The target was a DUF1850 domain-containing protein from Alcaligenaceae.

Target sequence: MLGLTAFIIWPQERLKISFQDQTCYLNESEFSLRWRHSVELQDWQEHYYLSSGQLLLDASYLQSFGAGTPSDGETIVAPEGFVGLRSQVILPALHWIVSANMQGRIISPQGSWEIYRLVPDYTEITIEPKKNFRPFFWLGKNCYDYGYFSDDYRE

Starting nanobody, numbered sequentially along the chain: EVQLVESGGGLVQPGGSLRLSCAASGFTLSDALHIGWVRRAPGKGEELVARIRVFPQVTSYADSVKGRFTISADISKNTAYLQMNSLRVEDTAVYYCARLELRLDTPKYGTDYWGQGTLVTVSS

Here is the predicted structure of the unmutated complex.
Amino acid sequence: MLGLTAFIIWPQERLKISFQDQTCYLNESEFSLRWRHSVELQDWQEHYYLSSGQLLLDASYLQSFGAGTPSDGETIVAPEGFVGLRSQVILPALHWIVSANMQGRIISPQGSWEIYRLVPDYTEITIEPKKNFRPFFWLGKNCYDYGYFSDDYRE
Amino acid sequence: EVQLVESGGGLVQPGGSLRLSCAASGFTLSDALHIGWVRRAPGKGEELVARIRVFPQVTSYADSVKGRFTISADISKNTAYLQMNSLRVEDTAVYYCARLELRLDTPKYGTDYWGQGTLVTVSS
């Protein structure tokens, strides 16, 4: 009798993150990209979540210091000091260039990963949904094992 | 003035069903990015059991309720719903409807606006 079906070969979605010649995984269905905009040194944050094997850009949050609020009609409720913008962008994969100037970070409920410190400047980070069968869900390196992860980063 | 009013709670036997409603006033559901149902059982913390992104509509559920609970929204009535099927004793809690806002540093959803809650008791 085969007991494999009792342990359920369910597809489980997780994030596959690739940089240089390396690949790691995050067992998260949501994450943010946060970086500093170089012109005005304002923080920008994009929040994504997995939906049907793709990445949905849920919303963008732009730190605002004054007049000049966007008026595209897609404004949403946002924390104080930020303008929030609704998005409908759906992507199969995300390609993101990080550097020390913009201080690109991948933030999840488990903490902030300062990936810009791990890789050379202008390294392309690829983030994409990946389905794995449940018995093999543990295969692959966890991204948090690479270092520069902080669970109490507040600065 | 922002208000969320829950209704539909009550006493039900294990295996039964209930439908919770959340009537919003002072804002439209489409202005809020996410609406959620949070439950609090005695002596336990808060649990976000279901969340809906109103447009485009995308739903998500806690593992503890996945397959049994269904969240939905009717924008024309400015009302969100939680259909709860196959109820279990451990589902006993006060259920709150909440307007969810992303806390950017964590990033976890928090809520500045809650309803008064509706009690769901699952007991044989």

All structures and effects reported here were computationally predicted, not measured.

## Candidate 1: E101M/L104V

In the binder's CDR3, E101 grazed target V77, while L104 lay against target Q45, Y61, P79 and F82 and made a backbone hydrogen bond to Q45. As a variant of the starting template, E101M/L104V was predicted to be a far weaker binder. No reliable complex emerged. Valine may have been too short for that largely hydrophobic patch, although neither swap was isolated.

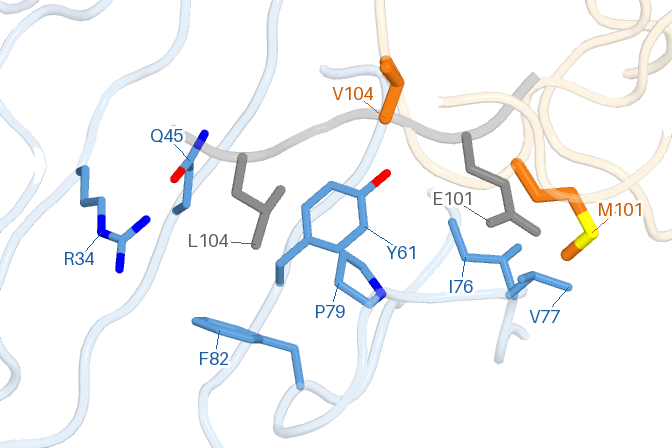
E101M/L104V overlaid on the template's pose, with old side chains gray, new ones orange and target residues, including Y61, V77 and F82, blue. Throughout, dashed lines are the polar contacts of just the one model drawn; the text follows the consensus of the predictions, so the two can differ.

## Candidate 2: L104I/P107V

L104 occupied that same patch, and P107, also in CDR3, touched target H47, I107, S108 and P109. The predicted binding verdict was an improvement, and L104I/P107V became the template. I104 kept leucine's contacts, and V107 exchanged target H47 for E30. Elsewhere, binder Y109 gained a hydrogen bond to target E30, and binder H34 lost one to D58. The pair may have seated CDR3 better while preserving its hydrophobic character.

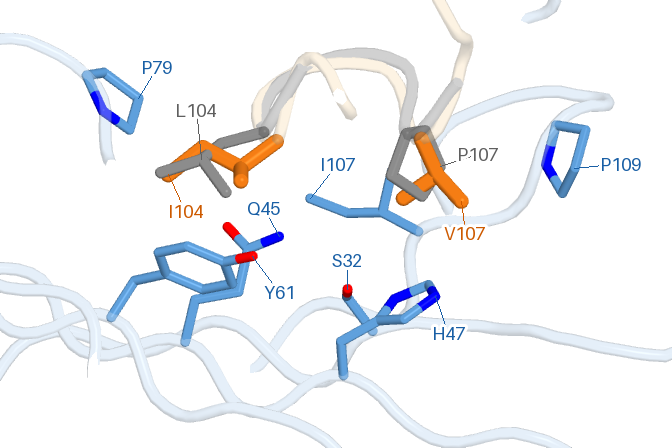
L104I/P107V beside target Q45, Y61, I107 and P109.

## Candidate 3: P56L/K108R

P56 in CDR2 touched target L56, and K108 in CDR3 touched target P109. P56L/K108R left predicted affinity about as it was and was not adopted. The leucine met target Y49, D58 and Q88, while the arginine reached target Y153 and hydrogen-bonded to the P109 backbone. These added contacts brought no evident net benefit.

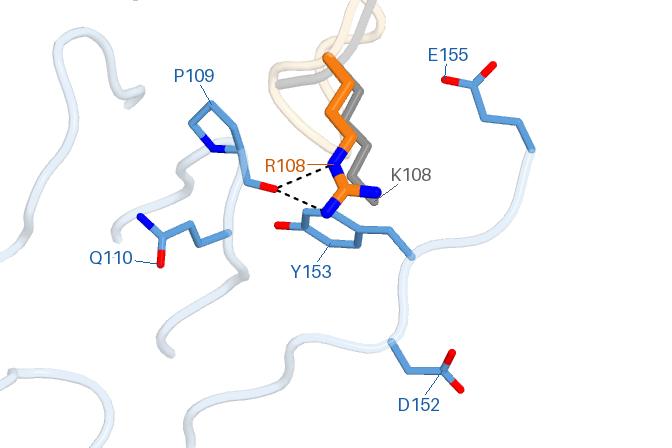
K108R beside target P109 and Y153.

## Candidate 4: A32N/K108R

A32 in CDR1 had no persistent target contact, and K108 rested on target P109. For this binder, A32N/K108R greatly hindered modelled binding, and no dependable pose was found. Because K108R had been tolerated in the previous pairing, A32N was the likelier cause.

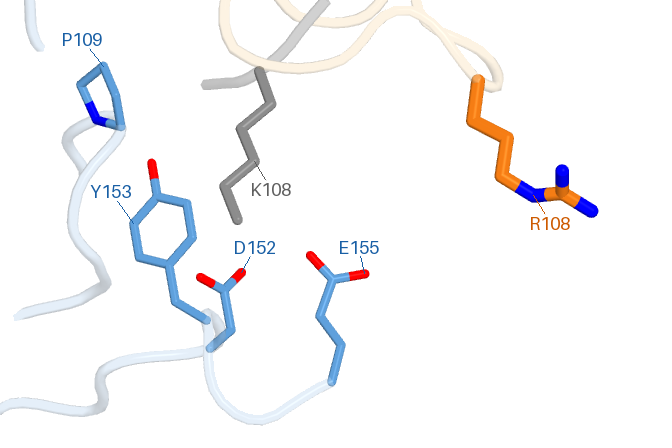
K108R overlaid on the template's pose near target P109 and Y153.

## Candidate 5: R53Y/F55Y

In CDR2, R53 formed a salt bridge with target D58 close to the like-charged R86. Binder F55 touched target R86 and Q88, with a backbone hydrogen bond to R86. The R53Y/F55Y variant was a far weaker predicted binder than the template and could not be placed reliably. Losing the charge that paired with D58 was a plausible reason.

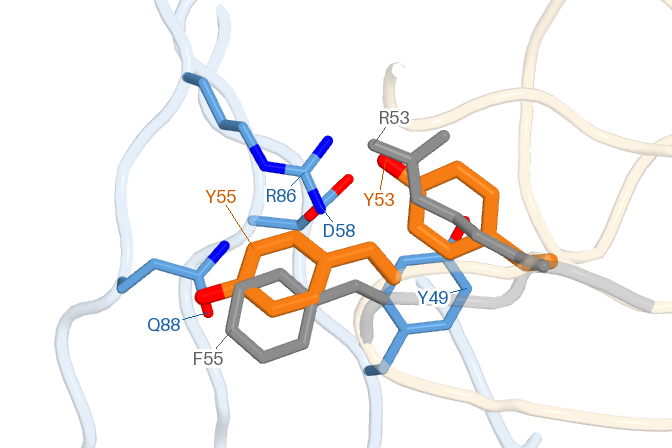
R53Y/F55Y overlaid on the template's pose near target D58, R86 and Q88.

## Candidate 6: Y109F

Y109 in CDR3 hydrogen-bonded to target E30 and Y49. Computed binding improved with Y109F, which was carried into the template. The phenylalanine only brushed those residues, but binder H34 regained its hydrogen bond to target D58, and binder R53 reached target L56. Removing the hydroxyl may have let neighbouring residues settle more favorably.

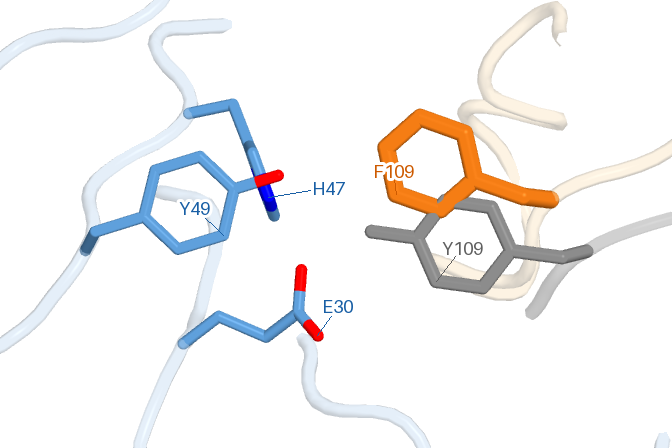
Y109F beside target E30, H47 and Y49.

## Candidate 7: I104S/D105V

In CDR3, I104 lay against target Y61, P79 and F82, and D105 formed a salt bridge with target R34. I104S/D105V sharply weakened predicted affinity, leaving no credible pose. Serine removed hydrophobic bulk and valine removed a charge, and either loss could have been responsible.

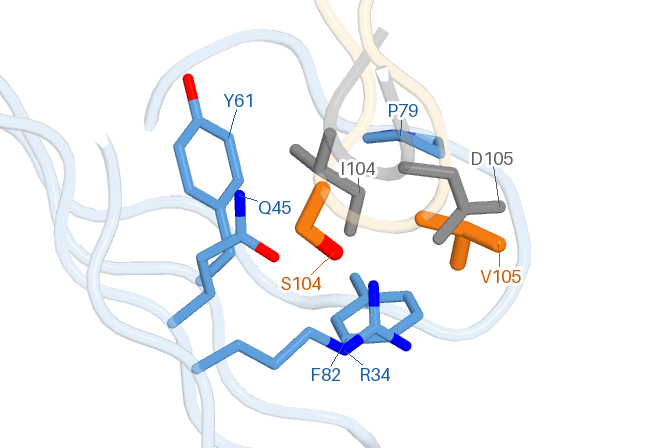
I104S/D105V overlaid on the template's pose near target R34, Y61 and F82.

## Candidate 8: R53Y

Binder R53 touched target Y49 and L56, formed the D58 salt bridge and hydrogen-bonded to the backbones of D58 and S87. R53Y alone severely hindered modelled binding, and no reliable complex formed. Tyrosine presumably could not reproduce this charged network, which could also account for the R53Y/F55Y result.

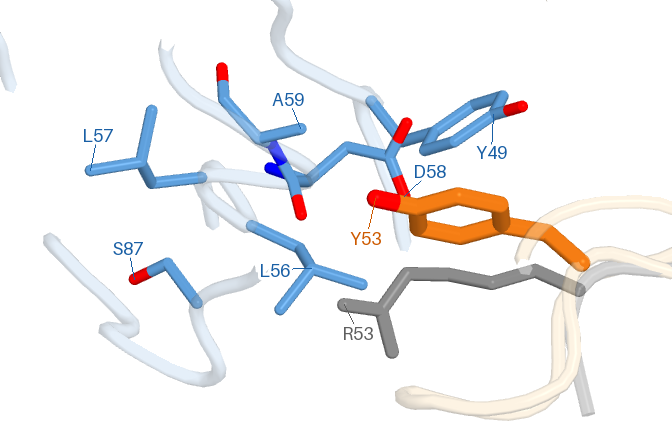
R53Y overlaid on the template's pose near target Y49, D58 and S87.

## Candidate 9: F55Y/V58I

In CDR2, F55 touched target Q88, and V58 touched target Y49. The F55Y/V58I variant was predicted to bind about as well as the template, which was retained. Y55 kept the Q88 contact, and I58 extended from Y49 to target S51 and L56. Both sites appeared to have room for a slightly larger side chain.

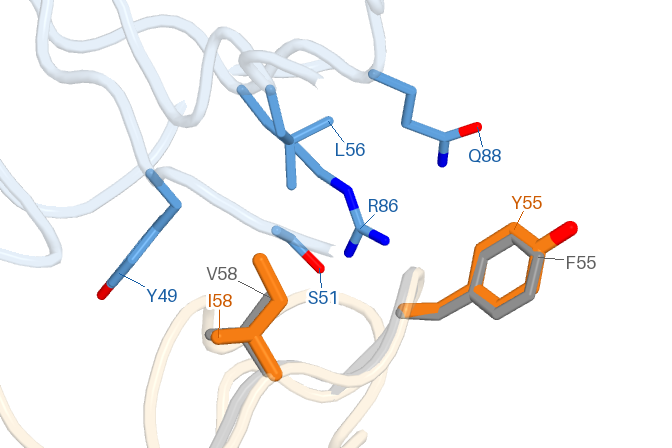
F55Y/V58I beside target Y49, S51, L56 and Q88.

## Candidate 10: I104H/V107T

Binder I104 engaged target Q45, Y61, P79 and F82, while V107 lay along target I107, S108 and P109. The computed verdict on I104H/V107T was much worse binding. H104 retained only F82, T107 traded target P109 for F31 and H47, and binder K108 also lost P109. Greater polarity probably suited these patches poorly, though the swaps' effects could not be separated.

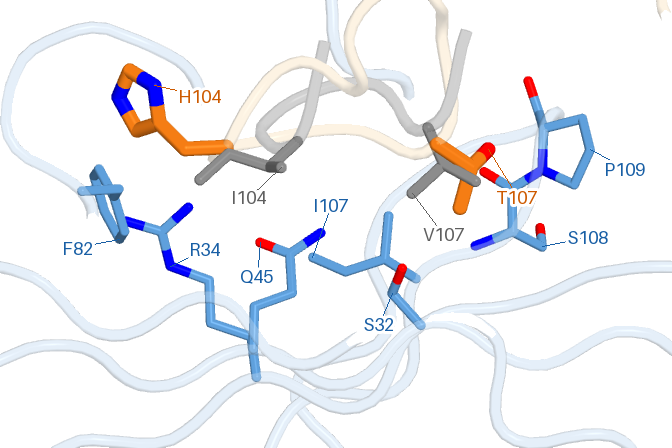
I104H/V107T beside target Q45, F82, I107 and P109.

## Candidate 11: A32N

Binder A32 still lacked a stable partner on the target. On its own, A32N greatly weakened predicted affinity and gave no trustworthy pose. Contacts did not explain this, though a larger, polar residue might have disturbed the shape of CDR1.

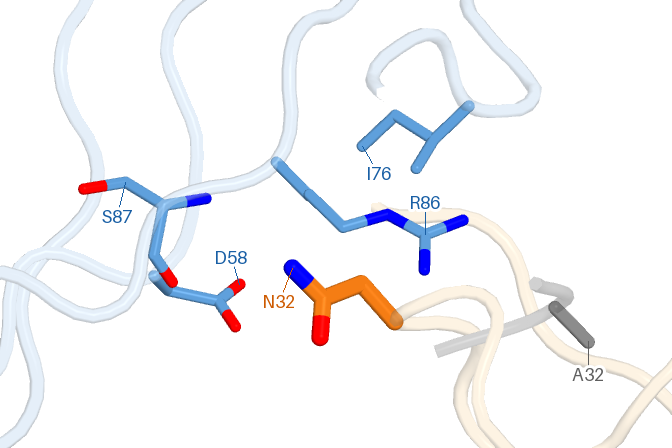
A32N overlaid on the template's pose near target D58, I76 and R86.

## Candidate 12: P56L

Binder P56 rested against target L56 and Q88. In this template, P56L strongly hindered predicted binding. The leucine moved to target Y49 and D58, while binder H34 lost its bond to D58, R53 lost target Y49 and L33 lost target I76. Leucine may have crowded this network. Its earlier tolerance could reflect compensation by K108R or the presence then of binder Y109.

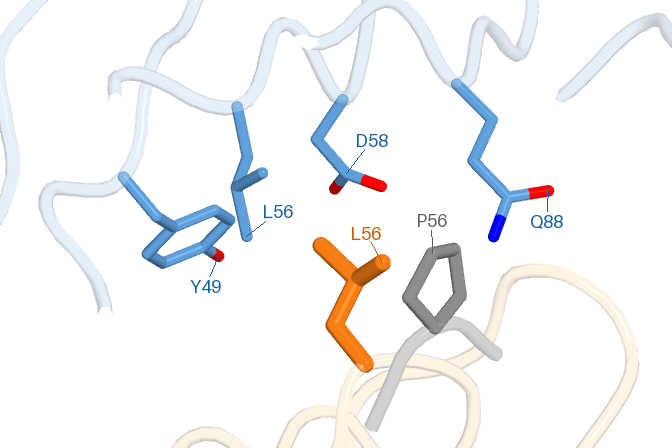
P56L beside target Y49, L56, D58 and Q88.

## Candidate 13: L33N

L33 in CDR1 made hydrophobic contact with target I76. The L33N variant was modelled as a far weaker binder than the template. Asparagine merely grazed target R86, binder H34 lost its bond to D58, and binder R53 lost target Y49 and L56 while nearing the positive R86. Leucine probably helped hold these neighbours in position.

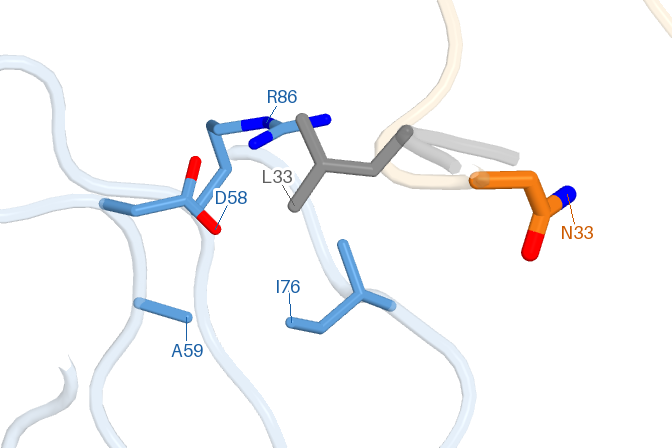
L33N beside target D58, I76 and R86.

## Candidate 14: F55Y

Binder F55 leaned on target Q88. Predicted binding held steady with F55Y, and the template was unchanged. Tyrosine made the same contact, suggesting that its hydroxyl mattered little.

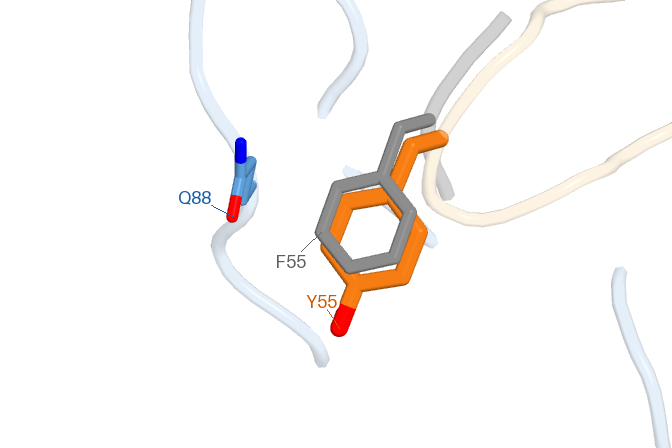
F55Y beside target Q88.

## Candidate 15: R51H/V107I

R51 in CDR2 formed a salt bridge with target E30 and a hydrogen bond to Y49, while binder V107 touched target I107, S108 and P109. R51H/V107I drastically weakened computed affinity, and no convincing pose resulted. The shorter, mostly neutral histidine probably could not sustain the salt bridge, although added bulk at binder position 107 may also have contributed.

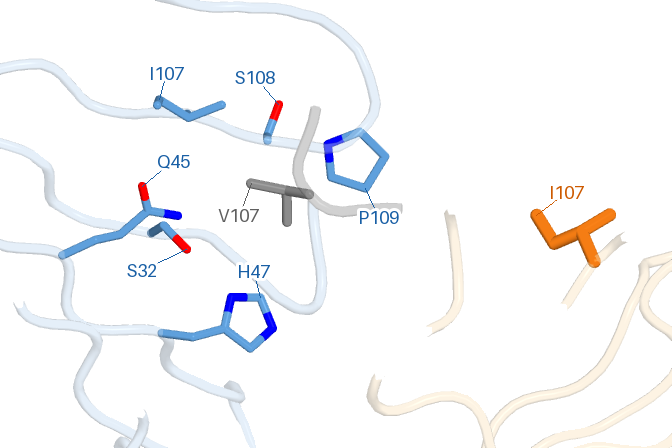
V107I overlaid on the template's pose near target I107, S108 and P109.

## Candidate 16: F109W

Binder F109 made only glancing contact with target E30 and Y49. F109W helped predicted binding and was taken into the template. Tryptophan hydrogen-bonded to E30. Tyrosine had done so too, yet fared worse than phenylalanine, so the bond alone was an insufficient explanation. The indole may have supplied it in a geometry that left neighbouring contacts intact.

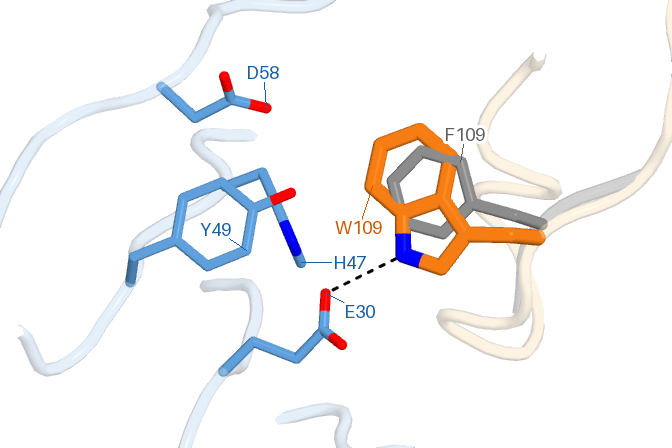
F109W beside target E30, H47, Y49 and D58.

## Candidate 17: R53Q

Binder R53 paired with target D58, bonded to the D58 and S87 backbones, and touched target Y49 and L56. As a variant of the template, R53Q was a far weaker predicted binder. Glutamine only hydrogen-bonded to D58, and binder H34 lost its own bond there. Together with R53Y, this suggested that neutral hydrogen-bond donors could not replace arginine's charge and reach.

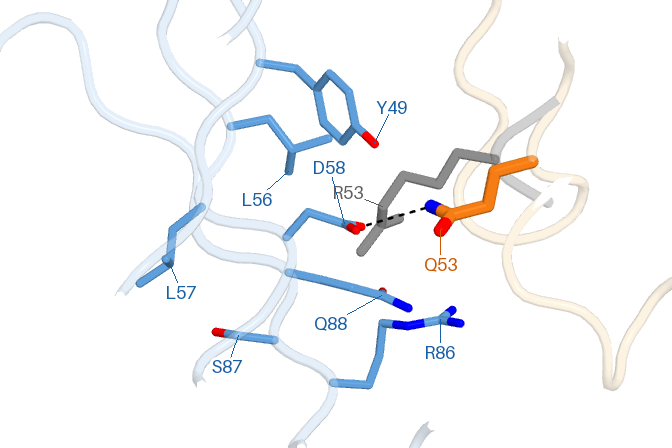
R53Q beside target Y49, L56, D58 and S87.

## Final design and target preferences

The best design was candidate 16, which carried L104I/P107V/Y109W relative to the start. It was predicted to bind far better than the starting nanobody, with a confidently modelled interface.

Final sequence: EVQLVESGGGLVQPGGSLRLSCAASGFTLSDALHIGWVRRAPGKGEELVARIRVFPQVTSYADSVKGRFTISADISKNTAYLQMNSLRVEDTAVYYCARLELRIDTVKWGTDYWGQGTLVTVSS

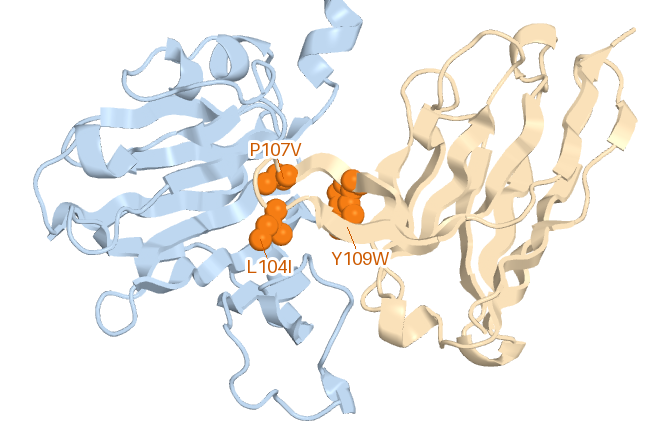
The final complex, with the target pale blue, the binder pale orange and the L104I/P107V/Y109W side chains as orange spheres.

The predictions favored a binder that matched the target's charges. The clearest case was arginine at binder position 53, facing target D58 alongside binder H34. Binder R51 paired with target E30 and binder D105 with target R34, although each was changed only in a double swap.

Around these charges, the predictions favored aliphatic side chains: binder L33 against target I76, binder I104 against target Y61, P79 and F82, and binder V107 along target I107 to P109. The gains from I104 and V107 were seen only together. At binder position 109, facing target E30, tryptophan was preferred to phenylalanine, and phenylalanine to tyrosine.

The binder tolerated F55Y, alone or with V58I, without predicted gain. The predictions argued against neutral replacements for R53, asparagine at positions 32 or 33, leucine alone at 56 and, less certainly, shorter or polar residues at 104. Preserving the network around target D58 generally appeared more valuable than simply adding contacts.